The target is GX455_09535, a UPF0235 protein from Phycisphaerae; the sequence shown may be one domain of it.

Target sequence: MIRSGSEQSDSPALLTVKVVPGSSRTQVAGKLGDMIKIKIAAPPEKGKANECLIDFLSETLGCRRHDIQLVRGQSQPVKQLQIAGLSLETIRQRLGLPNAD

The site combines a short strand, parts of helices and neighbouring loops. The binder is a nanobody, and each chain is numbered sequentially, without an antibody numbering scheme.

Starting nanobody: QVQLQQSGGGLVQAGGSLRLSCAASGRSLRYFVIGWFRQAPGKEREFVGGIDWADGSTTYADSVRGRFTISRDDAKATVYLQMNSLKPEDTAVYYCATRPLGITSTGSEYFAIWGQGTQVTVSS

Predicted starting complex, target first:
Amino acid sequence: MIRSGSEQSDSPALLTVKVVPGSSRTQVAGKLGDMIKIKIAAPPEKGKANECLIDFLSETLGCRRHDIQLVRGQSQPVKQLQIAGLSLETIRQRLGLPNAD
Amino acid sequence: QVQLQQSGGGLVQAGGSLRLSCAASGRSLRYFVIGWFRQAPGKEREFVGGIDWADGSTTYADSVRGRFTISRDDAKATVYLQMNSLKPEDTAVYYCATRPLGITSTGSEYFAIWGQGTQVTVSS
């Protein structure tokens, strides 16, 4: 149902990433099936890798940090994030991994 | 979002030089490669060269190696393409574009954000 006088919100895209720790630089490392591998250069302290991941995605995708929610895998290398305002296709394109490849 | 504003270009005699600029706004470039592409009339867009923003390392297509140099100014968030020993074959619209670090391909499909293009014309 379309509400009068307001825009309908799209569902957030669900992005699955595999975090590869111990890198000197934060960067996209490629695809692994439907997952996107991302190298994270973060201190070993708990939570720092997640902060770095969210910063990386915010800067690379051009969205705000609060548009990104880590919804699964807080303590796991495989993580799921919801990203508001971008389609999964746009996310993959901006991460340099278009579907054509 | 990053926006790329290009400047420079124009008409130059063969053997001459030009410097193109590509200024970024909107966010940090620390996670990006900035690439230069060119497209001549009736041809496909081709990779010219690129620079890893964070460490300054550069890569060049064989057709321009030794003649073109890419550099950056961190304070101005600007990438430069210095083109020397220009040939009529270098005539094209030149584009700067970005992709994230970690992707090694030079195909244009991996670059998501593009400048508006700048015409370079080299007369014989």

On the target, Arg25 and Thr26 lead into the strand at Gln27 and Val28. Phe56, Glu59 and Thr60 belong to one helical stretch, and Arg94 and Leu95 to another, followed by Gly96. Every structure and outcome here comes from computational prediction, and none is measured. Each mutant is made from the best design so far and compared with it, and all swaps are in the nanobody.

What does G102Y, in CDR3, do to the starting design?

Prediction: A large loss. Gly102 makes a backbone hydrogen bond to the target's Gln27, whereas the tyrosine mutant has no reliable placement on the target. With no new contacts to inspect, the cause is open, and the result speaks only for tyrosine in this sequence context.

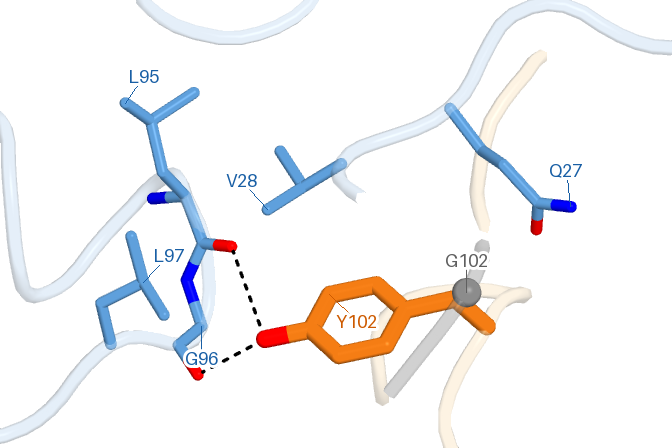
G102Y beside the target's Gln27, Val28 and Leu95, with the old side chain gray, the new one orange and target residues blue. Here and below, any dashes link polar atoms that lie close in one sampled model; a bond that most other predictions lack is treated as absent in the text.

How does I103R, one position along, fare?

Prediction: It comes out far behind. The binder's Ile103 rests against the target's Val28 and Gly96, and with arginine the complex becomes uncertain. A long, charged side chain is probably a poor match for this small nonpolar patch.

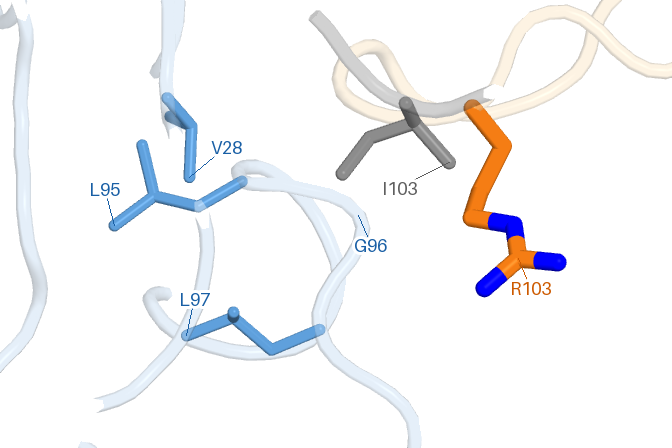
I103R with the target's Val28, Leu95 and Gly96.

What follows from Y110D, later in CDR3?

Prediction: The effect is strongly negative. The binder's Tyr110 lies against the target's Pro98, a common pairing of rings, and the mutant finds no dependable binding position. Aspartate may be unable to replace that surface, or the tyrosine may help to shape CDR3 itself.

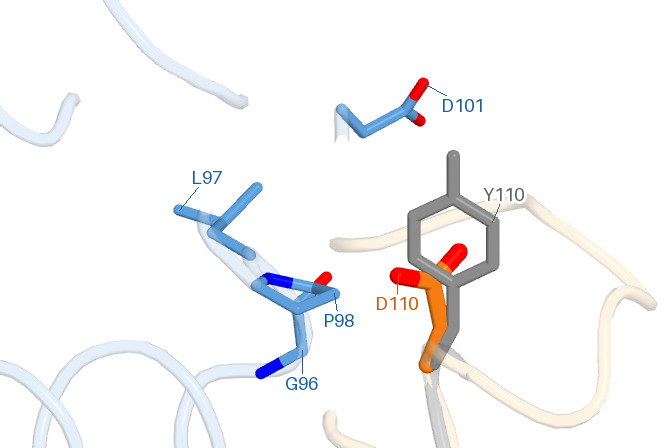
Y110D, laid onto the earlier design's pose, near the target's Leu97 and Pro98.

What happens with Y31V + Y110W?

Prediction: The pair is severely damaging. In CDR1, Tyr31 covers the target's Thr26, Phe56 and Glu59, while Tyr110 meets its Pro98. No trustworthy complex emerges after the swaps. Valine may be too short or tryptophan too bulky, but their effects cannot be separated.

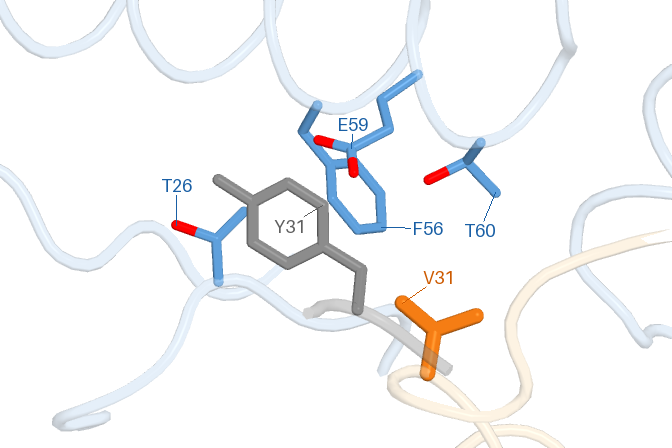
Y31V with the target's Thr26, Phe56, Glu59 and Thr60.

What is the effect of Y31R on its own?

Prediction: It comes out behind. Arg31 still touches the target's Phe56 and Glu59 and adds a salt bridge to the latter, but leaves Thr26. In CDR3, Pro100 loses the target's Thr60, and Leu101 and Gly102 lose their backbone hydrogen bonds to the strand. The charge pair apparently cannot make up for the fit the ring provides.

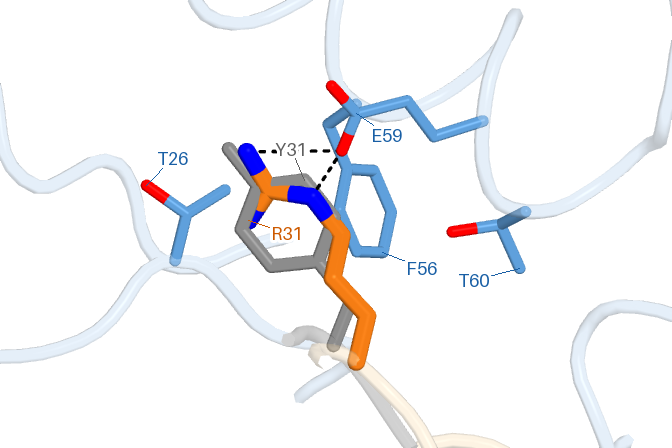
Y31R among the target's Thr26, Phe56 and Glu59.

Where does L101F, in CDR3, leave the design?

Prediction: Ahead, making it the best design so far. Leu101 makes a backbone hydrogen bond to the target's Val28; Phe101 instead lies along Arg25 and Gln27. The binder's Gly102 gives up its bond to Gln27, while its Arg27 gains one to the target's Ser58. An aromatic face suits long polar side chains, although the gain may reflect the wider adjustment more than the ring. L101F is carried forward.

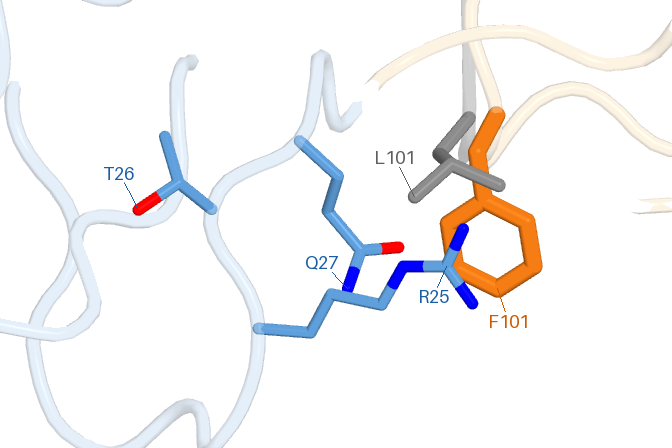
L101F next to the target's Arg25, Thr26 and Gln27.

How does the design respond to F32N, in CDR1?

Prediction: With a heavy loss. The binder's Phe32 sits against the target's Thr60, and the asparagine mutant cannot be placed with confidence. A small polar amide probably lacks the nonpolar surface that this contact needs.

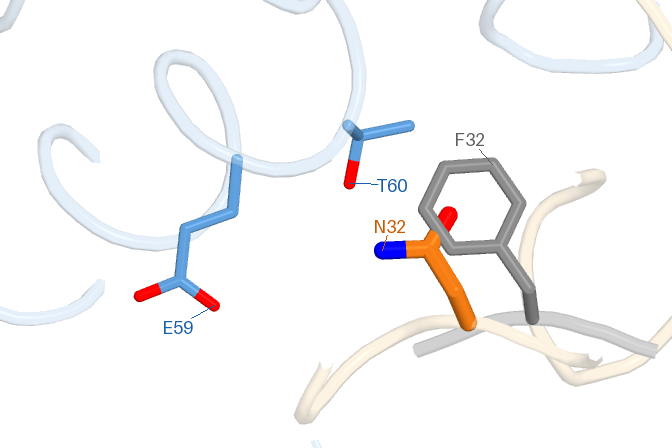
F32N near the target's Glu59 and Thr60.

What do P100Q + F101Y do together?

Prediction: They fall far behind. The binder's Pro100 touches the target's Thr60, Arg94 and Leu95, and Phe101 touches Arg25 and Gln27. The mutant's binding mode is unresolved. Removing proline could loosen CDR3, but the added hydroxyl at 101 cannot be ruled out as a cause.

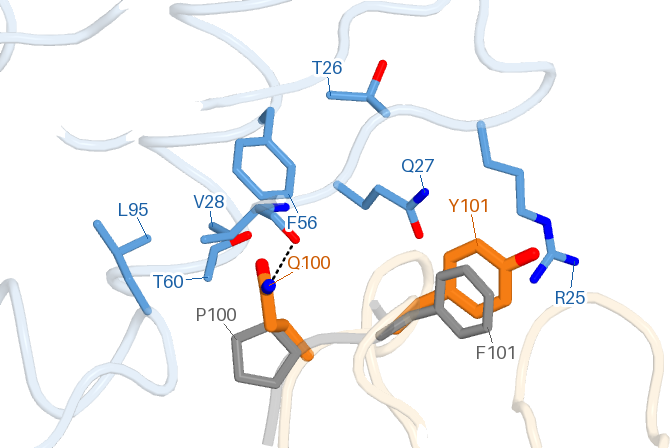
P100Q + F101Y with the target's Arg25, Gln27, Thr60 and Leu95.

What is the outcome of F32S?

Prediction: The effect is negative. Where Phe32 reaches the target's Thr60, Ser32 keeps no consistent contact. Together with asparagine, this suggests that small polar residues suit the position poorly, though it does not explain why serine costs less.

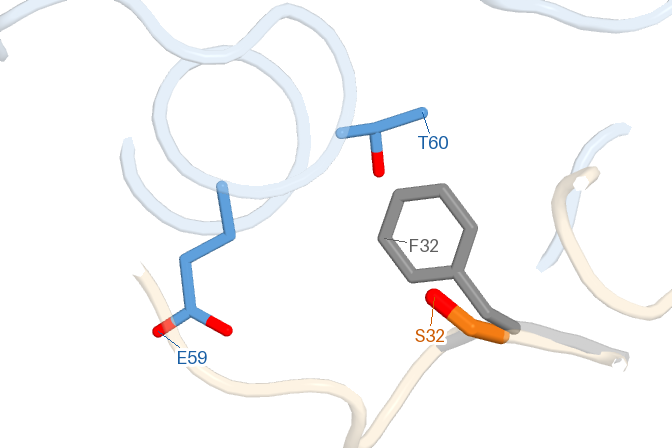
F32S beside the target's Glu59 and Thr60.

How does F101N compare?

Prediction: It is tolerated, with essentially no change. Asn101 only grazes the target from Arg25 to Val28, in place of the ring's closer contact, and the binder's Arg27 loses its hydrogen bond to Ser58. Neither interaction therefore seems essential, and ring packing alone is unlikely to explain the gain from L101F. Phe101 stays.

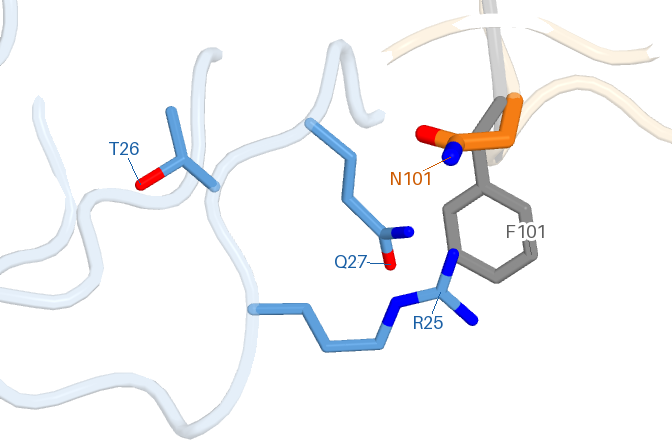
F101N alongside the target's Arg25, Thr26 and Gln27.

What comes of Y31F?

Prediction: The two designs finish about level. Phe31 covers the target's Thr26, Phe56 and Glu59 just as tyrosine does, and the binder's Arg27 moves its hydrogen bond from Ser58 to the Glu59 backbone. The ring appears to do the work, with the hydroxyl dispensable. Tyr31 is retained.

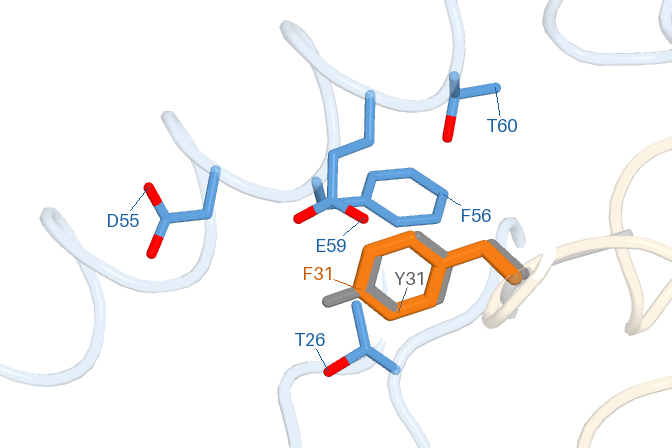
Y31F with the target's Thr26, Phe56 and Glu59.

What does G102P bring?

Prediction: A loss. Glycine and proline both merely brush the target's Gln27 and Val28, so the contacts do not explain it. Proline restricts the backbone and removes its amide hydrogen, which may disfavor the shape CDR3 takes here.

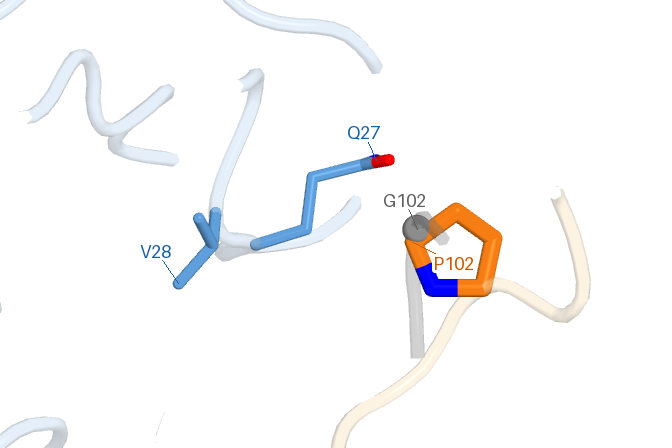
G102P near the target's Gln27 and Val28.

How does F101E perform?

Prediction: It is damaging. Glu101 replaces the ring's contacts with a salt bridge to the target's Arg25. The binder's Gly102 regains its bond to Gln27, and its Arg27 loses the one to Ser58. Since neutral asparagine is tolerated, the charge is a plausible culprit. Arg25 already pairs with the binder's Asp52 and Asp55 in the starting design, so another acid may crowd like charges together.

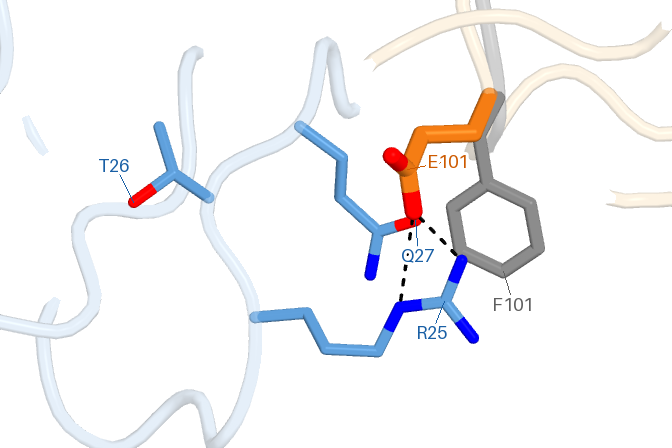
F101E with the target's Arg25, Thr26 and Gln27.

What is the result of A54Q + G102Y?

Prediction: A gain, and the pair joins the best design so far. In CDR2, Ala54 hardly reaches the target's Arg25, whereas Gln54 lies against it and forms a hydrogen bond. Tyr102 turns glycine's faint contact into packing with the target's Gln27, Val28, Phe56 and Leu95, plus a hydrogen bond to the Leu95 backbone. The binder's Phe101 also picks up Thr26, while its Arg27 releases Ser58 and its Pro100 releases Thr60.

A ring with a polar tip seems well suited to this largely nonpolar surface, but neither swap can take the credit alone. G102Y is heavily damaging in the starting design, so Phe101, Gln54 or both presumably change how it is accommodated.

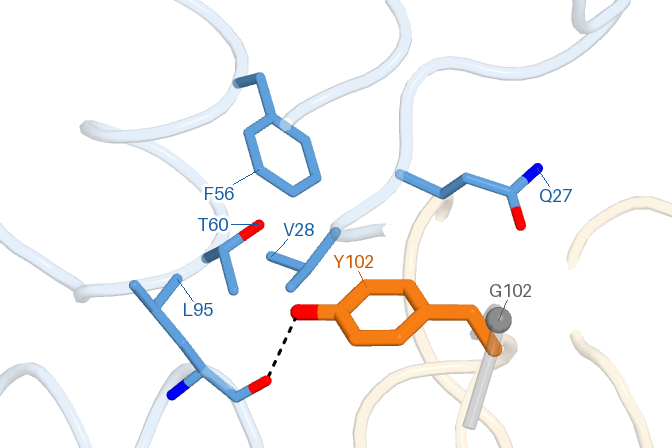
G102Y among the target's Gln27, Val28, Phe56 and Leu95.

What changes with S28L + Y102W?

Prediction: The net effect is neutral. The binder's Ser28 hydrogen-bonds to the target's Glu59, which Leu28 only skims. Trp102 keeps the tyrosine's contacts, including the bond to the Leu95 backbone, and extends to Thr60. Elsewhere the binder's Arg27 bonds to the Ser58 backbone, Tyr31 reaches Thr60 and Phe101 leaves Thr26. The site evidently has room for a larger ring, though opposing effects could be cancelling. Neither swap is kept.

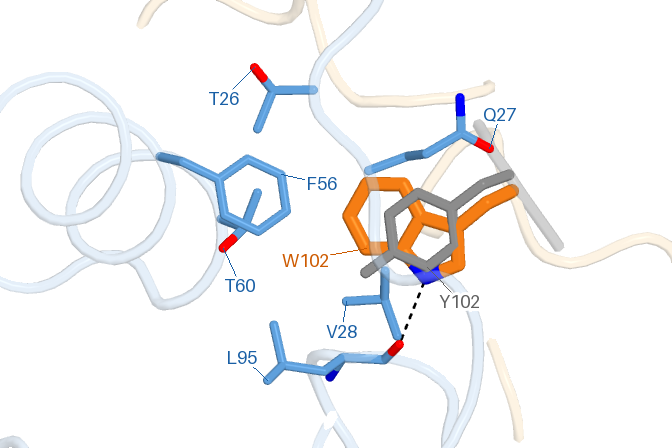
Y102W with the target's Val28, Phe56, Thr60 and Leu95.

What does F32L do?

Prediction: The effect is positive, and the swap is carried forward. Like phenylalanine, Leu32 rests against the target's Thr60. Around it, the binder's Arg27, Arg30 and Tyr31 gain hydrogen bonds to the target's Glu59, each involving backbone atoms. The binder's Asp55 loses its salt bridge to Arg25, Pro100 leaves Leu95 and Tyr110 leaves Pro98. Leucine probably preserves the nonpolar contact that asparagine and serine cannot supply, while letting CDR1 settle more closely against the helix.

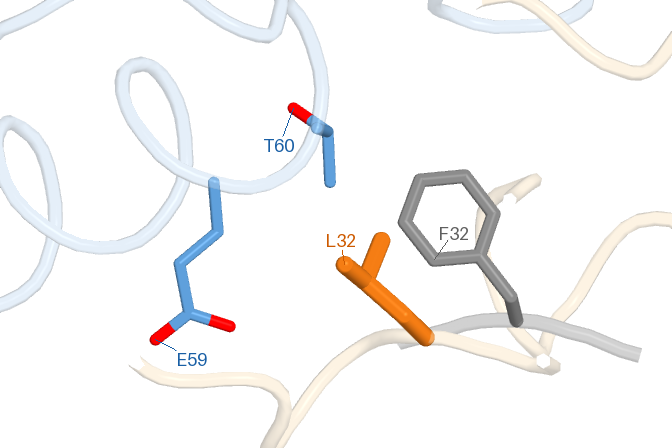
F32L beside the target's Glu59 and Thr60.

How does Y31R fare in this background?

Prediction: It lands far behind. The binder's Tyr31 now combines its contacts to the target's Thr26, Phe56 and Glu59 with a backbone hydrogen bond to Glu59, and arginine leaves no credible complex. The loss is larger than in the starting design, perhaps because the adjusted CDR1 depends more on the ring.

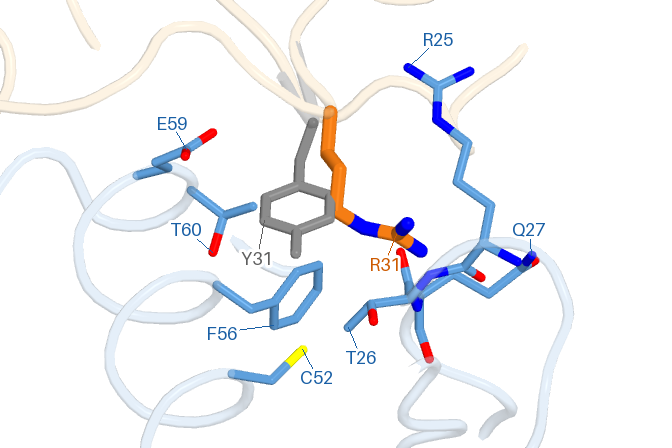
Y31R, laid onto the earlier design's pose, near the target's Thr26, Phe56 and Glu59.

And what of Y31K?

Prediction: A large loss. The model cannot settle on a complex once lysine replaces the ring lying against the target's Thr26, Phe56 and Glu59. A nearby glutamate is apparently not reason enough for a flexible, positive side chain, as only the aromatic replacement holds its ground at this position.

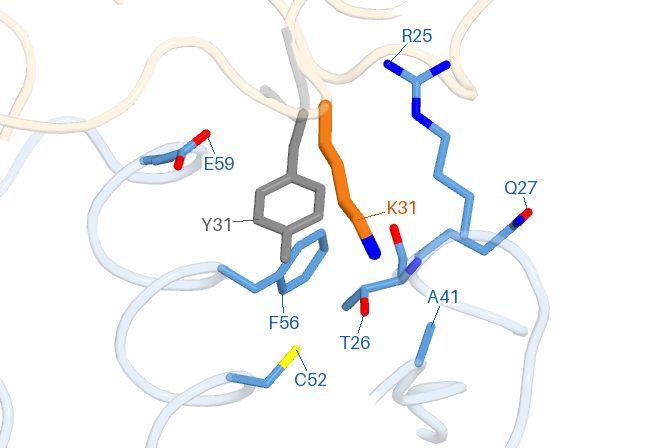
Y31K, laid onto the earlier design's pose, with the target's Thr26, Phe56 and Glu59.

The best design overall carries F32L + A54Q + L101F + G102Y. It comes out far ahead of the start in the prediction, with a confidently modelled interface.

Final nanobody: QVQLQQSGGGLVQAGGSLRLSCAASGRSLRYLVIGWFRQAPGKEREFVGGIDWQDGSTTYADSVRGRFTISRDDAKATVYLQMNSLKPEDTAVYYCATRPFYITSTGSEYFAIWGQGTQVTVSS

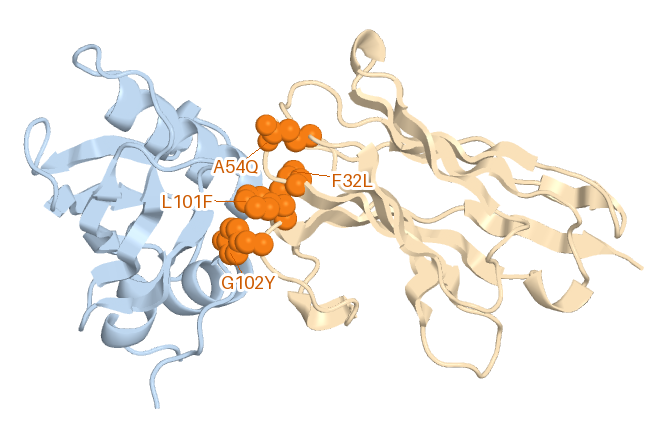
The whole final complex, with the target pale blue, the binder pale orange and the side chains that differ from the start as orange spheres.

For this target, the predictions favor a binder that covers the surface around Phe56 and Thr60 with aromatic and nonpolar side chains, and meets Arg25 and Glu59 with polar ones. In CDR1, that means tyrosine or phenylalanine at 31 and leucine at 32. The binder's Arg27, Ser28 and Arg30 engage Glu59, and Arg30 also pairs with the target's Asp55. In CDR2, Asp52 and Gln54 meet the target's Arg25, though Asp52 is never varied and Gln54 is never tested alone.

In CDR3, the predictions favor phenylalanine or asparagine at 101, and a large ring with a hydrogen-bond donor at 102 that reaches the target's Val28, Phe56 and Leu95. That ring is supported only alongside Phe101 and Gln54. Ile103 is best kept, as are Pro100 and Tyr110, although the evidence on Pro100 comes from a paired swap. The predictions disfavor positive charge at 31 or 103, small polar residues at 32, acids at 101 or 110, and proline at 102. The new salt bridges from 31 and 101 both accompany predicted losses, so an opposite charge nearby is a poor guide unless the side chain also fits.